# A helical minibinder against a MoaB/Mog domain

The starting design is a 63-residue minibinder whose two helices, joined by a loop, lie across helices and strands of a MoaB/Mog domain-containing protein from Thermocladium. All structures and binding effects described here come from computation, and none has been measured.

Target sequence: MFKPSHESPRVEPVFGILIISDSRFRQYLNEGNYGDESGSAAMELLHGVGRTYNPVLVPNNPDSIRGAIATLQSMGANVIITIGGTGVGKRDITVDVVGKLCDKRVDGFGEAFRRLSEAELGPHAFMSRACACVVGDSIIFCLPGSPGAVKLAINSLIKPVILHLLGELIR

Starting binder sequence: DEEEEEAEEILKEVAKFYFKIFESALEKFPKKLTPKEKKRLQKLFDEFAKQAEEYVREKLEEK

Folding the sequences together gives this model.
């Protein structure tokens, strides 16, 4: 836990954004574009916080998700935000894929996210498996696909703590 | 040196990611991709690859 009296190392955030959606992937191949409201919202909210790469779109495929994460980490991304695939459906594999990469679970993120989500979703909030995991020198936040969920997570949870969290990762 | 080694690793990861995207597209589409769909997939990957190339360029220029 960060404490104000500690000298924390300063770590510049570098954000990777990974959109995981079979339907958006198919839409892009069919139409040459896809609805990127959630990725655009993330870009806007992270502006000025740190370097933020443009969103990467992949299908719900384990190798694609792992490959994107590894590539973003190689590009210096120490914060990776995944959007989509956090439900309980058969194609909702993001949390399971990231879970297998996970060095340390940050269970408090998912708990806080669901608590905040209850104000709008009531009991349906527990159906989201949104989570956070330390993977190597990166923190990965797995978020639901909706723009509202992305905005909630970034504004209420990620931005307020990210500098402190990154300092803790390399201590 | 370490920065050149890092640059090579980034390019290798981009190449691996590109192939995995192609493999995933084939799995999610029961029919062979049309030339137009292949071109769009290539464009999607190129946009990501450009960011990796910019990172590599910047890292080498820090020297």
């Amino acid at each position: 836990m960060f404490k104000p009296s500690h000298e924390s190392p300063r770590v510049e955030p570098v954000f990777g954004i990974l959109i995981i959606s079979d339907s958006r992937f198919r839409q892009y191949l069919n139409e040459g574009n896809y609805g990127d409201e959630s990725g655009s919202a993330a870009m806007e909210l992270l502006h000025g916080v740190g370097r933020t790469y443009n969103p990467v779109l992949v299908p719900n495929n384990p190798d694609s998700i792992r490959g994107a994460i590894a590539t973003l980490q190689s590009m210096g991304a120490n914060v990776i935000i995944t959007i989509g695939g956090t439900g309980v459906g058969k194609r909702d594999i993001t949390v399971d894929v990231v879970g297998k990469l996970c060095d340390k679970r940050v269970d408090g993120f998912g708990e806080a996210f669901r608590r905040l989500s209850e104000a709008e979703l009531g009991p349906h909030a527990f159906m989201s498996r949104a989570c956070a995991c330390v993977v190597g020198d990166s923190i990965i936040f797995c978020l639901p696909g909706s723009p509202g969920a992305v905005k909630l997570a970034i504004n209420s949870l990620i931005k307020p703590v990210i500098l402190h969290l990154l300092g803790e990762l390399i201590r | 040196d370490e920065e050149e080694e890092e640059a090579e690793e980034i390019l290798k990861e981009v190449a691996k990611f590109y192939f995995k995207i192609f493999e995933s597209a084939l799995e999610k589409f029961p029919k062979k991709l049309t030339p137009k769909e292949k071109k769009r997939l290539q464009k999607l990957f190129d946009e990501f690859a450009k960011q990796a190339e910019e990172y590599v360029r910047e890292k080498l220029e820090e020297k």

On binder helix 1, F17 and I21 pack against the target's V58 and its neighbours, while K28 forms a salt bridge with target D22. On helix 2, L44 meets target F25 and Y28, and F48 covers target V56, T71, L72 and M75. This design is the first lead, and each variant is made from the current lead by mutating the binder.

## The polar rim and connecting loop

What I10Q/E27S/R40K is predicted to do to binding is weaken it sharply. In the lead, I10 touches target S74, E27 hydrogen-bonds to target N61, and R40 bonds with target Y28, L29 and N30. Lysine may be unable to reproduce arginine's spread of hydrogen bonds, but the variant has no reliable pose, and the three mutations cannot be separated.

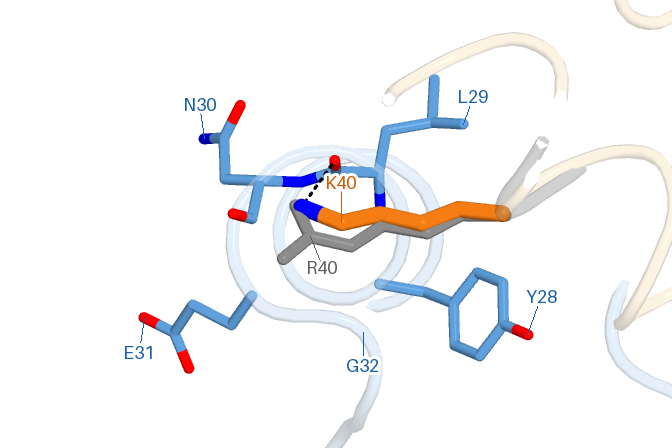
R40K beside target Y28, L29 and N30, with the old side chain gray, the new one orange and target residues blue. Each close-up shows one of several predicted models, with close polar atoms joined by dashes; the text goes by what most predictions agree on, which may be fewer bonds.

Judged against the current lead, the F29M variant's predicted hold on the target is neither firmer nor looser. Methionine rests on target R26 and L29 just as phenylalanine does, suggesting that this loop position can do without a ring. The lead keeps F29.

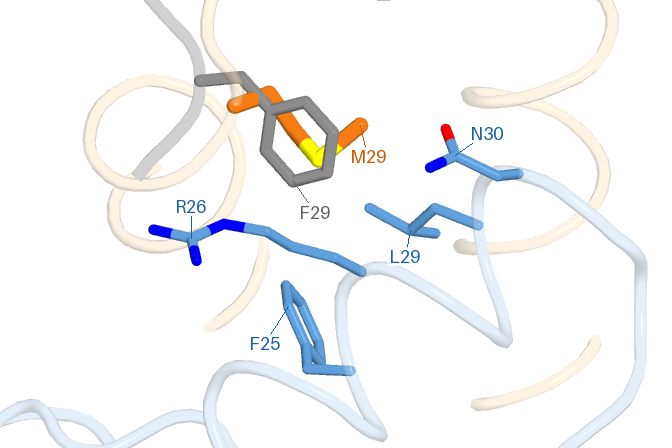
F29M near target F25, R26 and L29.

## Helix 2 and the target's strands

Once V14L/F48W/E58W is introduced, the modelled interaction weakens. Position 14 still only grazes target T71. The bulkier W48 keeps target V56, T71 and L72 but loses M75, and the uncharged W58 gives up the salt bridge to target R51. Either loss could contribute.

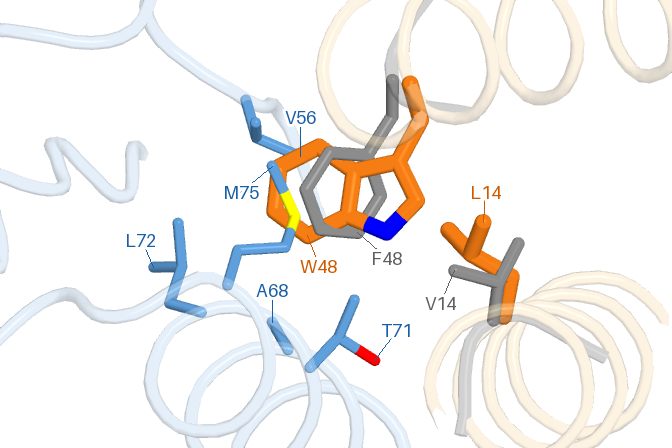
F48W and V14L with target V56, T71, L72 and M75.

The predicted interface for Q51R is far worse than the current lead's. Binder Q51 lies against target Y53 and N54 and hydrogen-bonds to the latter's backbone. Arginine is longer and brings positive charge near the target's R51, which may be why no dependable pose emerges.

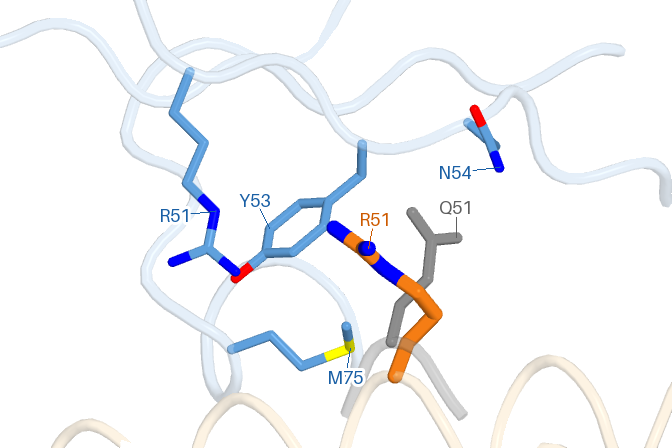
Q51R alongside target R51, Y53 and N54.

The expected effect of L44F on binding is to weaken it. Leucine packs against target F25 and Y28, whereas phenylalanine keeps Y28 and trades F25 for target V56 and L57. The ring seems to fit this space less well.

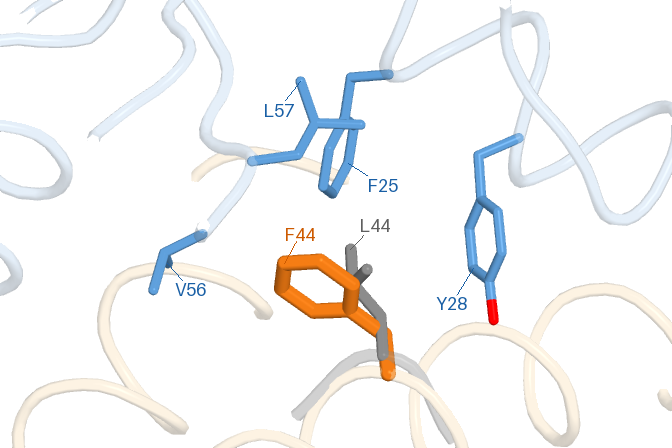
L44F among target F25, Y28, V56 and L57.

## The central hydrophobic face

Compared with the current lead, Y18L/I21A/F48M has a firmer predicted hold on the target. Y18 has no consistent contact, but L18 packs on target T71 and bonds to it through the binder backbone. A21 exchanges target F25 and V58 for S64 and G67, with its own backbone bonding to S64. M48 keeps all of phenylalanine's partners.

Binder F17 shifts toward target A70 and T71, binder F22 reaches target F25, and contacts made by binder I10 and E13 fall away. Smaller side chains may let helix 1 settle differently, though no single mutation can be credited. This variant becomes the lead.

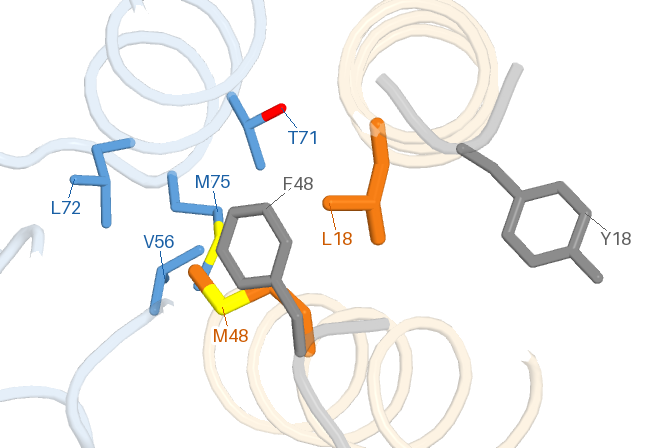
F48M and Y18L with target V56, T71, L72 and M75.

When L44F is introduced into this new lead, the predicted interaction weakens greatly. Leucine's packing on target F25 and Y28 gives way to a complex with no trustworthy pose, again suggesting a poor fit for the ring.

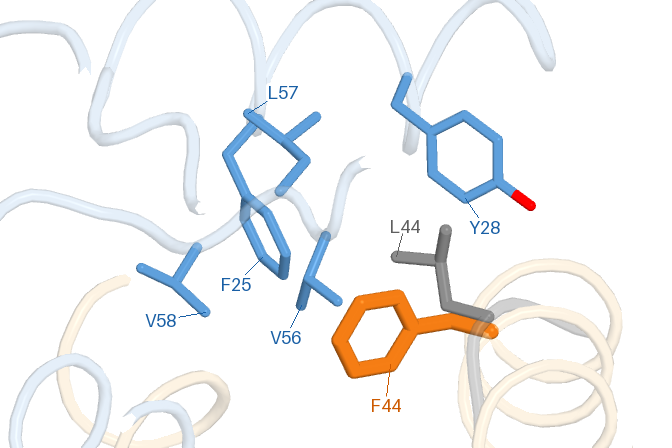
L44F near target F25, Y28, L57 and V58.

The modelled interface for L18F/E37D/K43Q is much worse than the current lead's. F18 loses target T71, the shorter D37 only brushes target L29, and position 43 remains marginal to target Y28. Binder A21 also loses its packing on target S64 and G67, so an aromatic residue at 18 may undo the new seating of helix 1.

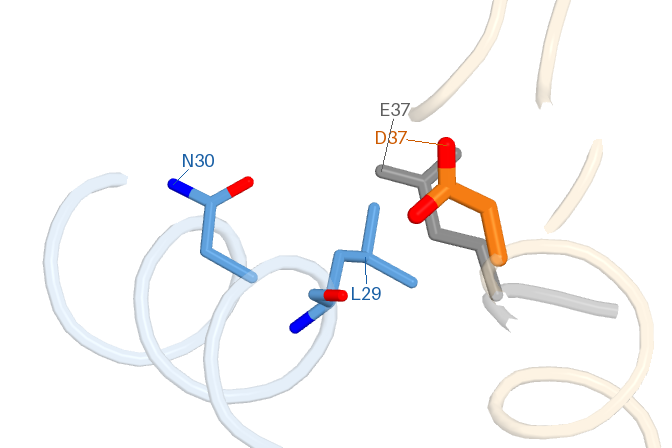
E37D beside target L29 and N30.

What A21D/E37T/Y55H does to predicted binding is weaken it severely. The lead's A21 sits against target S64 and G67, E37 against target L29, and Y55 against target M75 and G76. A carboxylate in alanine's tight space could be costly, but the variant lacks a reliable pose to check this against.

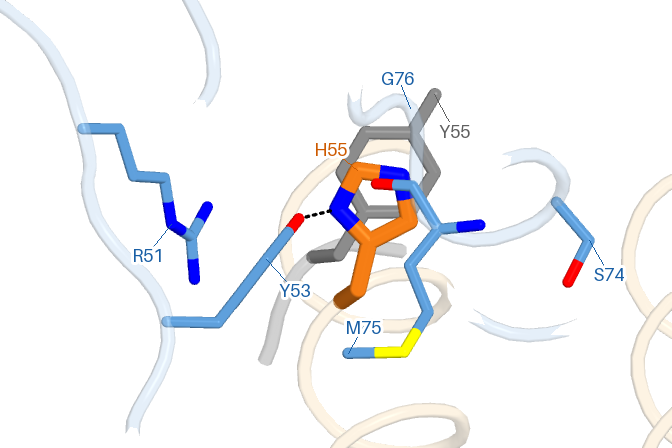
Y55H with target Y53, M75 and G76.

Next to the current lead, R40G/L41A/L44F has a far looser expected hold. Glycine removes the arginine side chain that bonds to the backbone of target L29 and N30, and alanine trims a leucine only lightly touching target F25 and L29. L44F is already unfavourable alone, so the absence of a convincing pose cannot be pinned on its companions.

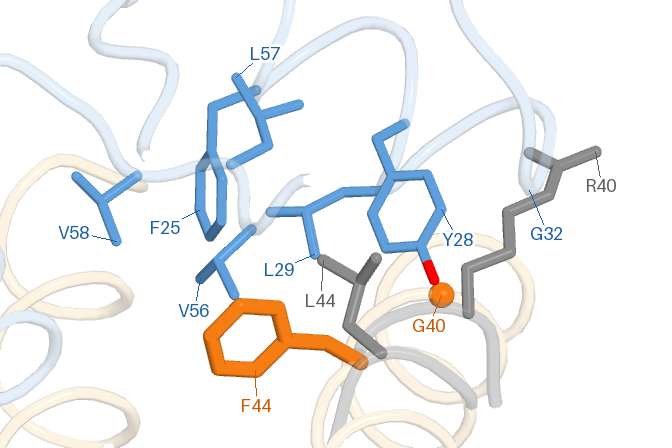
R40G and L44F near target F25, Y28, L29 and G32.

## Helix 1 and the target's 57–64 segment

With K20Q/A21V/K28Y in place, the computed interaction weakens. Q20 loses target D63, and V21 still packs on target S64 and G67 but drops the backbone hydrogen bond. Y28 hydrogen-bonds to target D22 and N60 and packs more widely than lysine, yet cannot form a salt bridge. Binder L18 and A25 also lose backbone bonds, and the added packing apparently does not compensate.

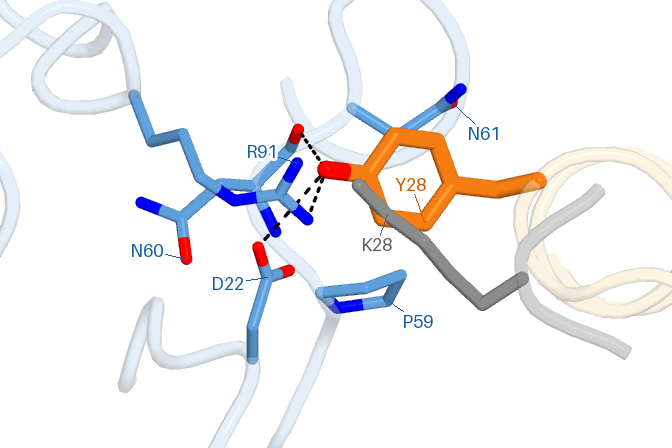
K28Y with target D22, P59, N60 and N61.

The predicted interface for E27L falls far below the current lead's. Leucine cannot replace glutamate's hydrogen bond to target N61 and finds no stable partner. Although binder S24 picks up a bond to N61, binder L18 and A21 lose their backbone bonds to target T71 and S64. E27 may therefore help position the whole helix.

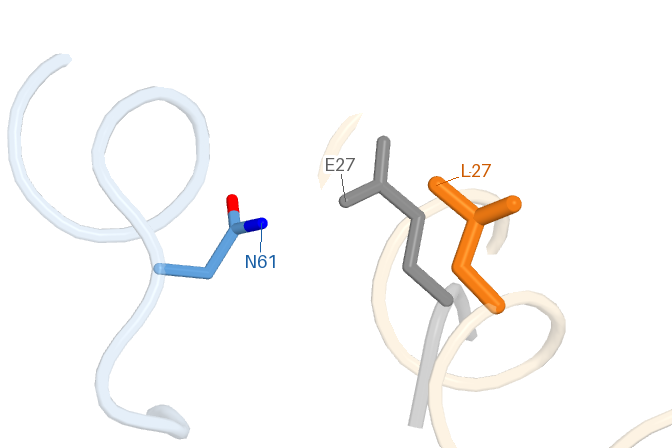
E27L beside target N61.

What F22Y is predicted to do to binding is strengthen it. The ring keeps its packing on target F25 and adds target V58, while the side chain now hydrogen-bonds to the backbone of target L57. The added hydroxyl probably satisfies an exposed strand edge at no cost in hydrophobic contact. F22Y is carried forward into the lead.

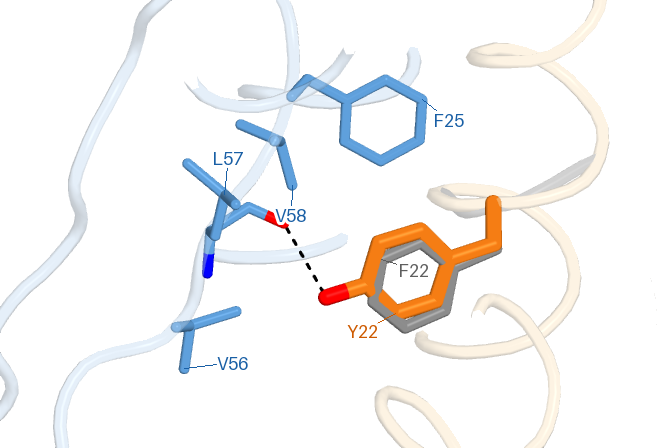
F22Y with target F25, L57 and V58.

Judged against this lead, the E13R/E27K/Q51N variant's modelled hold is much looser. Position 13 stays at the fringe of target S74, and K27 loses target N61. The shorter N51 keeps target Y53 but no longer packs on or bonds to target N54. Losing two hydrogen bonds is a plausible cause.

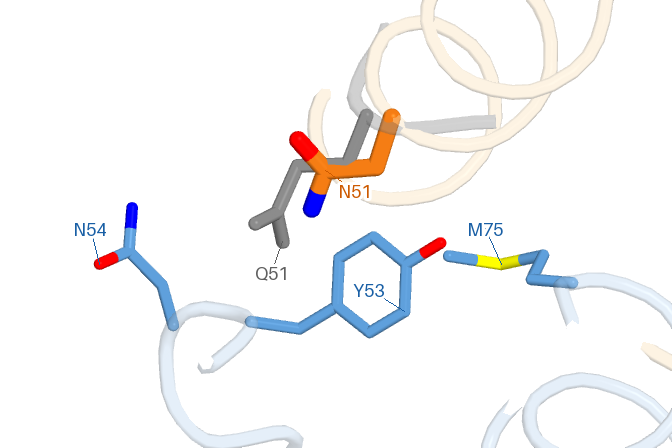
Q51N near target Y53, N54 and M75.

## The loop and the length of helix 2

Once K28Y/F29S/A52F is introduced, the predicted interaction weakens drastically, leaving no credible pose. The mutations remove the charge paired with target D22, strip the ring covering target F25, R26 and L29, and add bulk where alanine meets target M75. Any of these could be responsible.

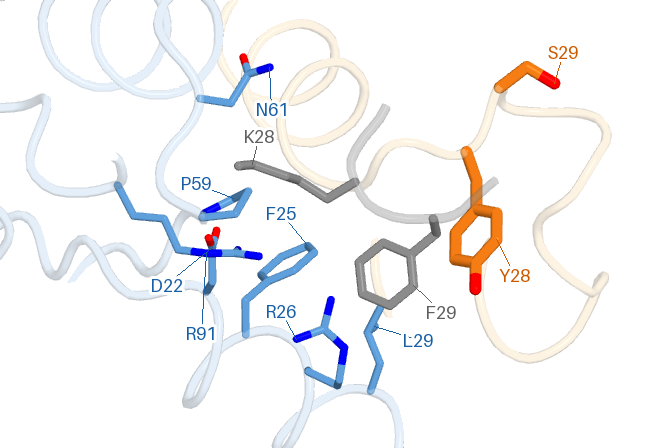
K28Y and F29S, laid onto the earlier design's pose, near target D22, F25, R26 and L29.

The computed interface for E27D/L44F/Y55W is far worse than the current lead's. The shorter D27 hardly reaches target N61, and F44 again leaves target F25 for V56 and L57. W55 adds target Y53 to its contacts with M75 and G76, but any benefit is hidden by the accompanying mutations.

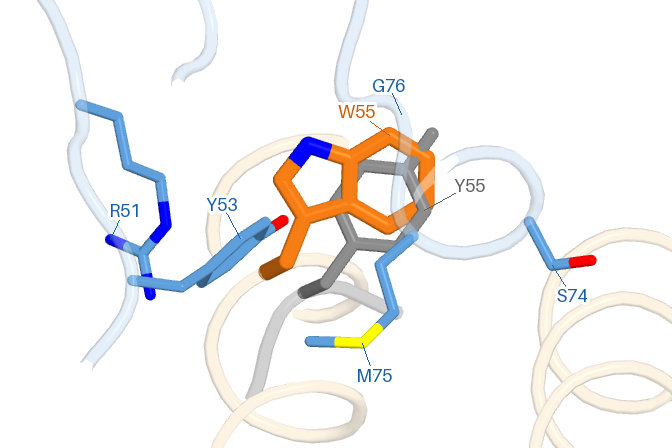
Y55W with target Y53, M75 and G76.

The expected effect of E37V on binding is to weaken it greatly. Valine still packs on target L29, so the local contacts do not explain the result. Farther away, binder F17 and L18 lose contacts with target T71, and binder A21 with target G67. Valine's poor helix propensity might disturb the binder's shape.

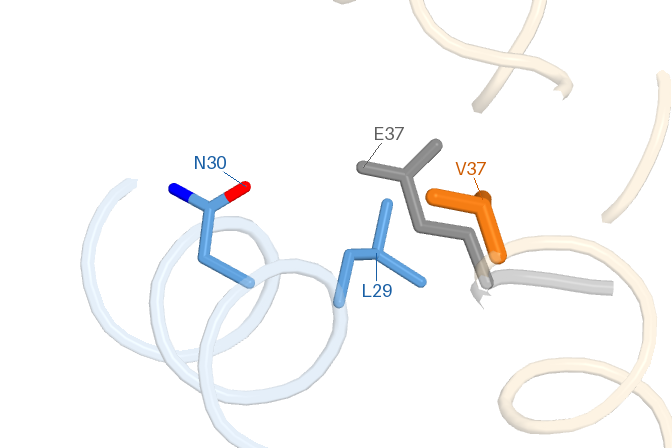
E37V beside target L29 and N30.

Against the current lead, the M48S variant's predicted hold is about the same. Methionine packs on target V56, T71 and M75, while serine only skims V56 and M75. This packing seems to contribute less than its extent suggests. The lead keeps M48.

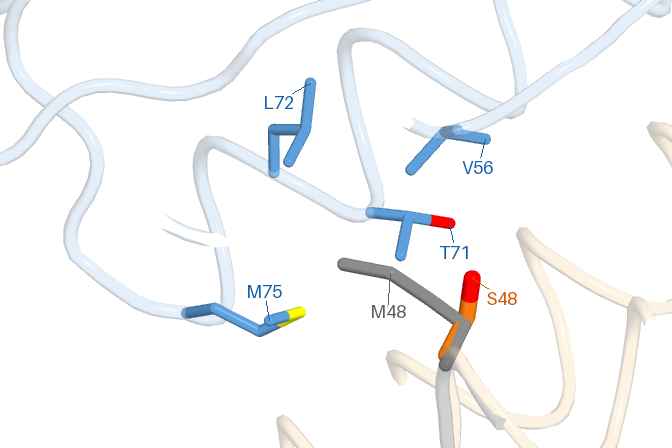
M48S with target V56, T71, L72 and M75.

## The complex as a whole

The best design carries Y18L/I21A/F22Y/F48M. Its predicted binding is far better than that of the starting design, and its interface is modelled with confidence.

Final binder sequence: DEEEEEAEEILKEVAKFLFKAYESALEKFPKKLTPKEKKRLQKLFDEMAKQAEEYVREKLEEK

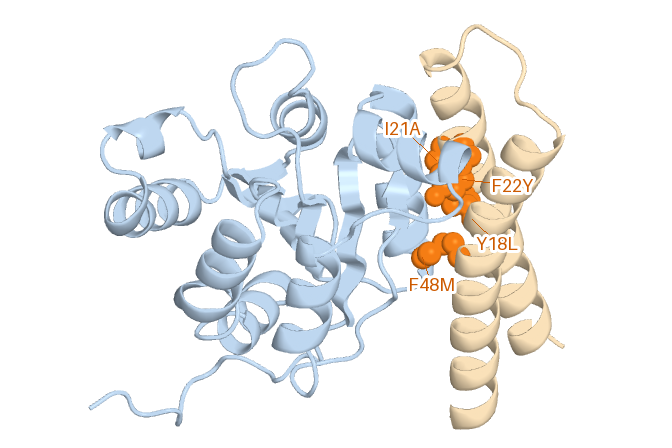
The whole final complex, with the target pale blue, the binder pale orange and side chains that differ from the start as orange spheres.

## What this target wants from a binder

The predictions favor a closely seated helix 1, with leucine at binder position 18 against target T71 and alanine at 21 against target S64 and G67, though these were only tested in combinations. The clearest single gain is tyrosine at 22, which packs on target F25 and V58 and bonds to the backbone of target L57.

Around this core, single mutations support keeping binder E27 for target N61, Q51 for target N54, L44 for target F25 and Y28, and E37 beside target L29. Binder K28, R40 and E58 make polar contacts that also look worth preserving, on the weaker evidence of combined mutations. Position 29 accepts phenylalanine or methionine, and position 48 accepts methionine or serine.

The predictions argue against phenylalanine at 44, leucine at 27, arginine at 51 and valine at 37, and more tentatively against aromatic residues at 18 or anything larger than alanine at 21. Across this surface, they favor close fit and well-placed hydrogen bonds over added bulk.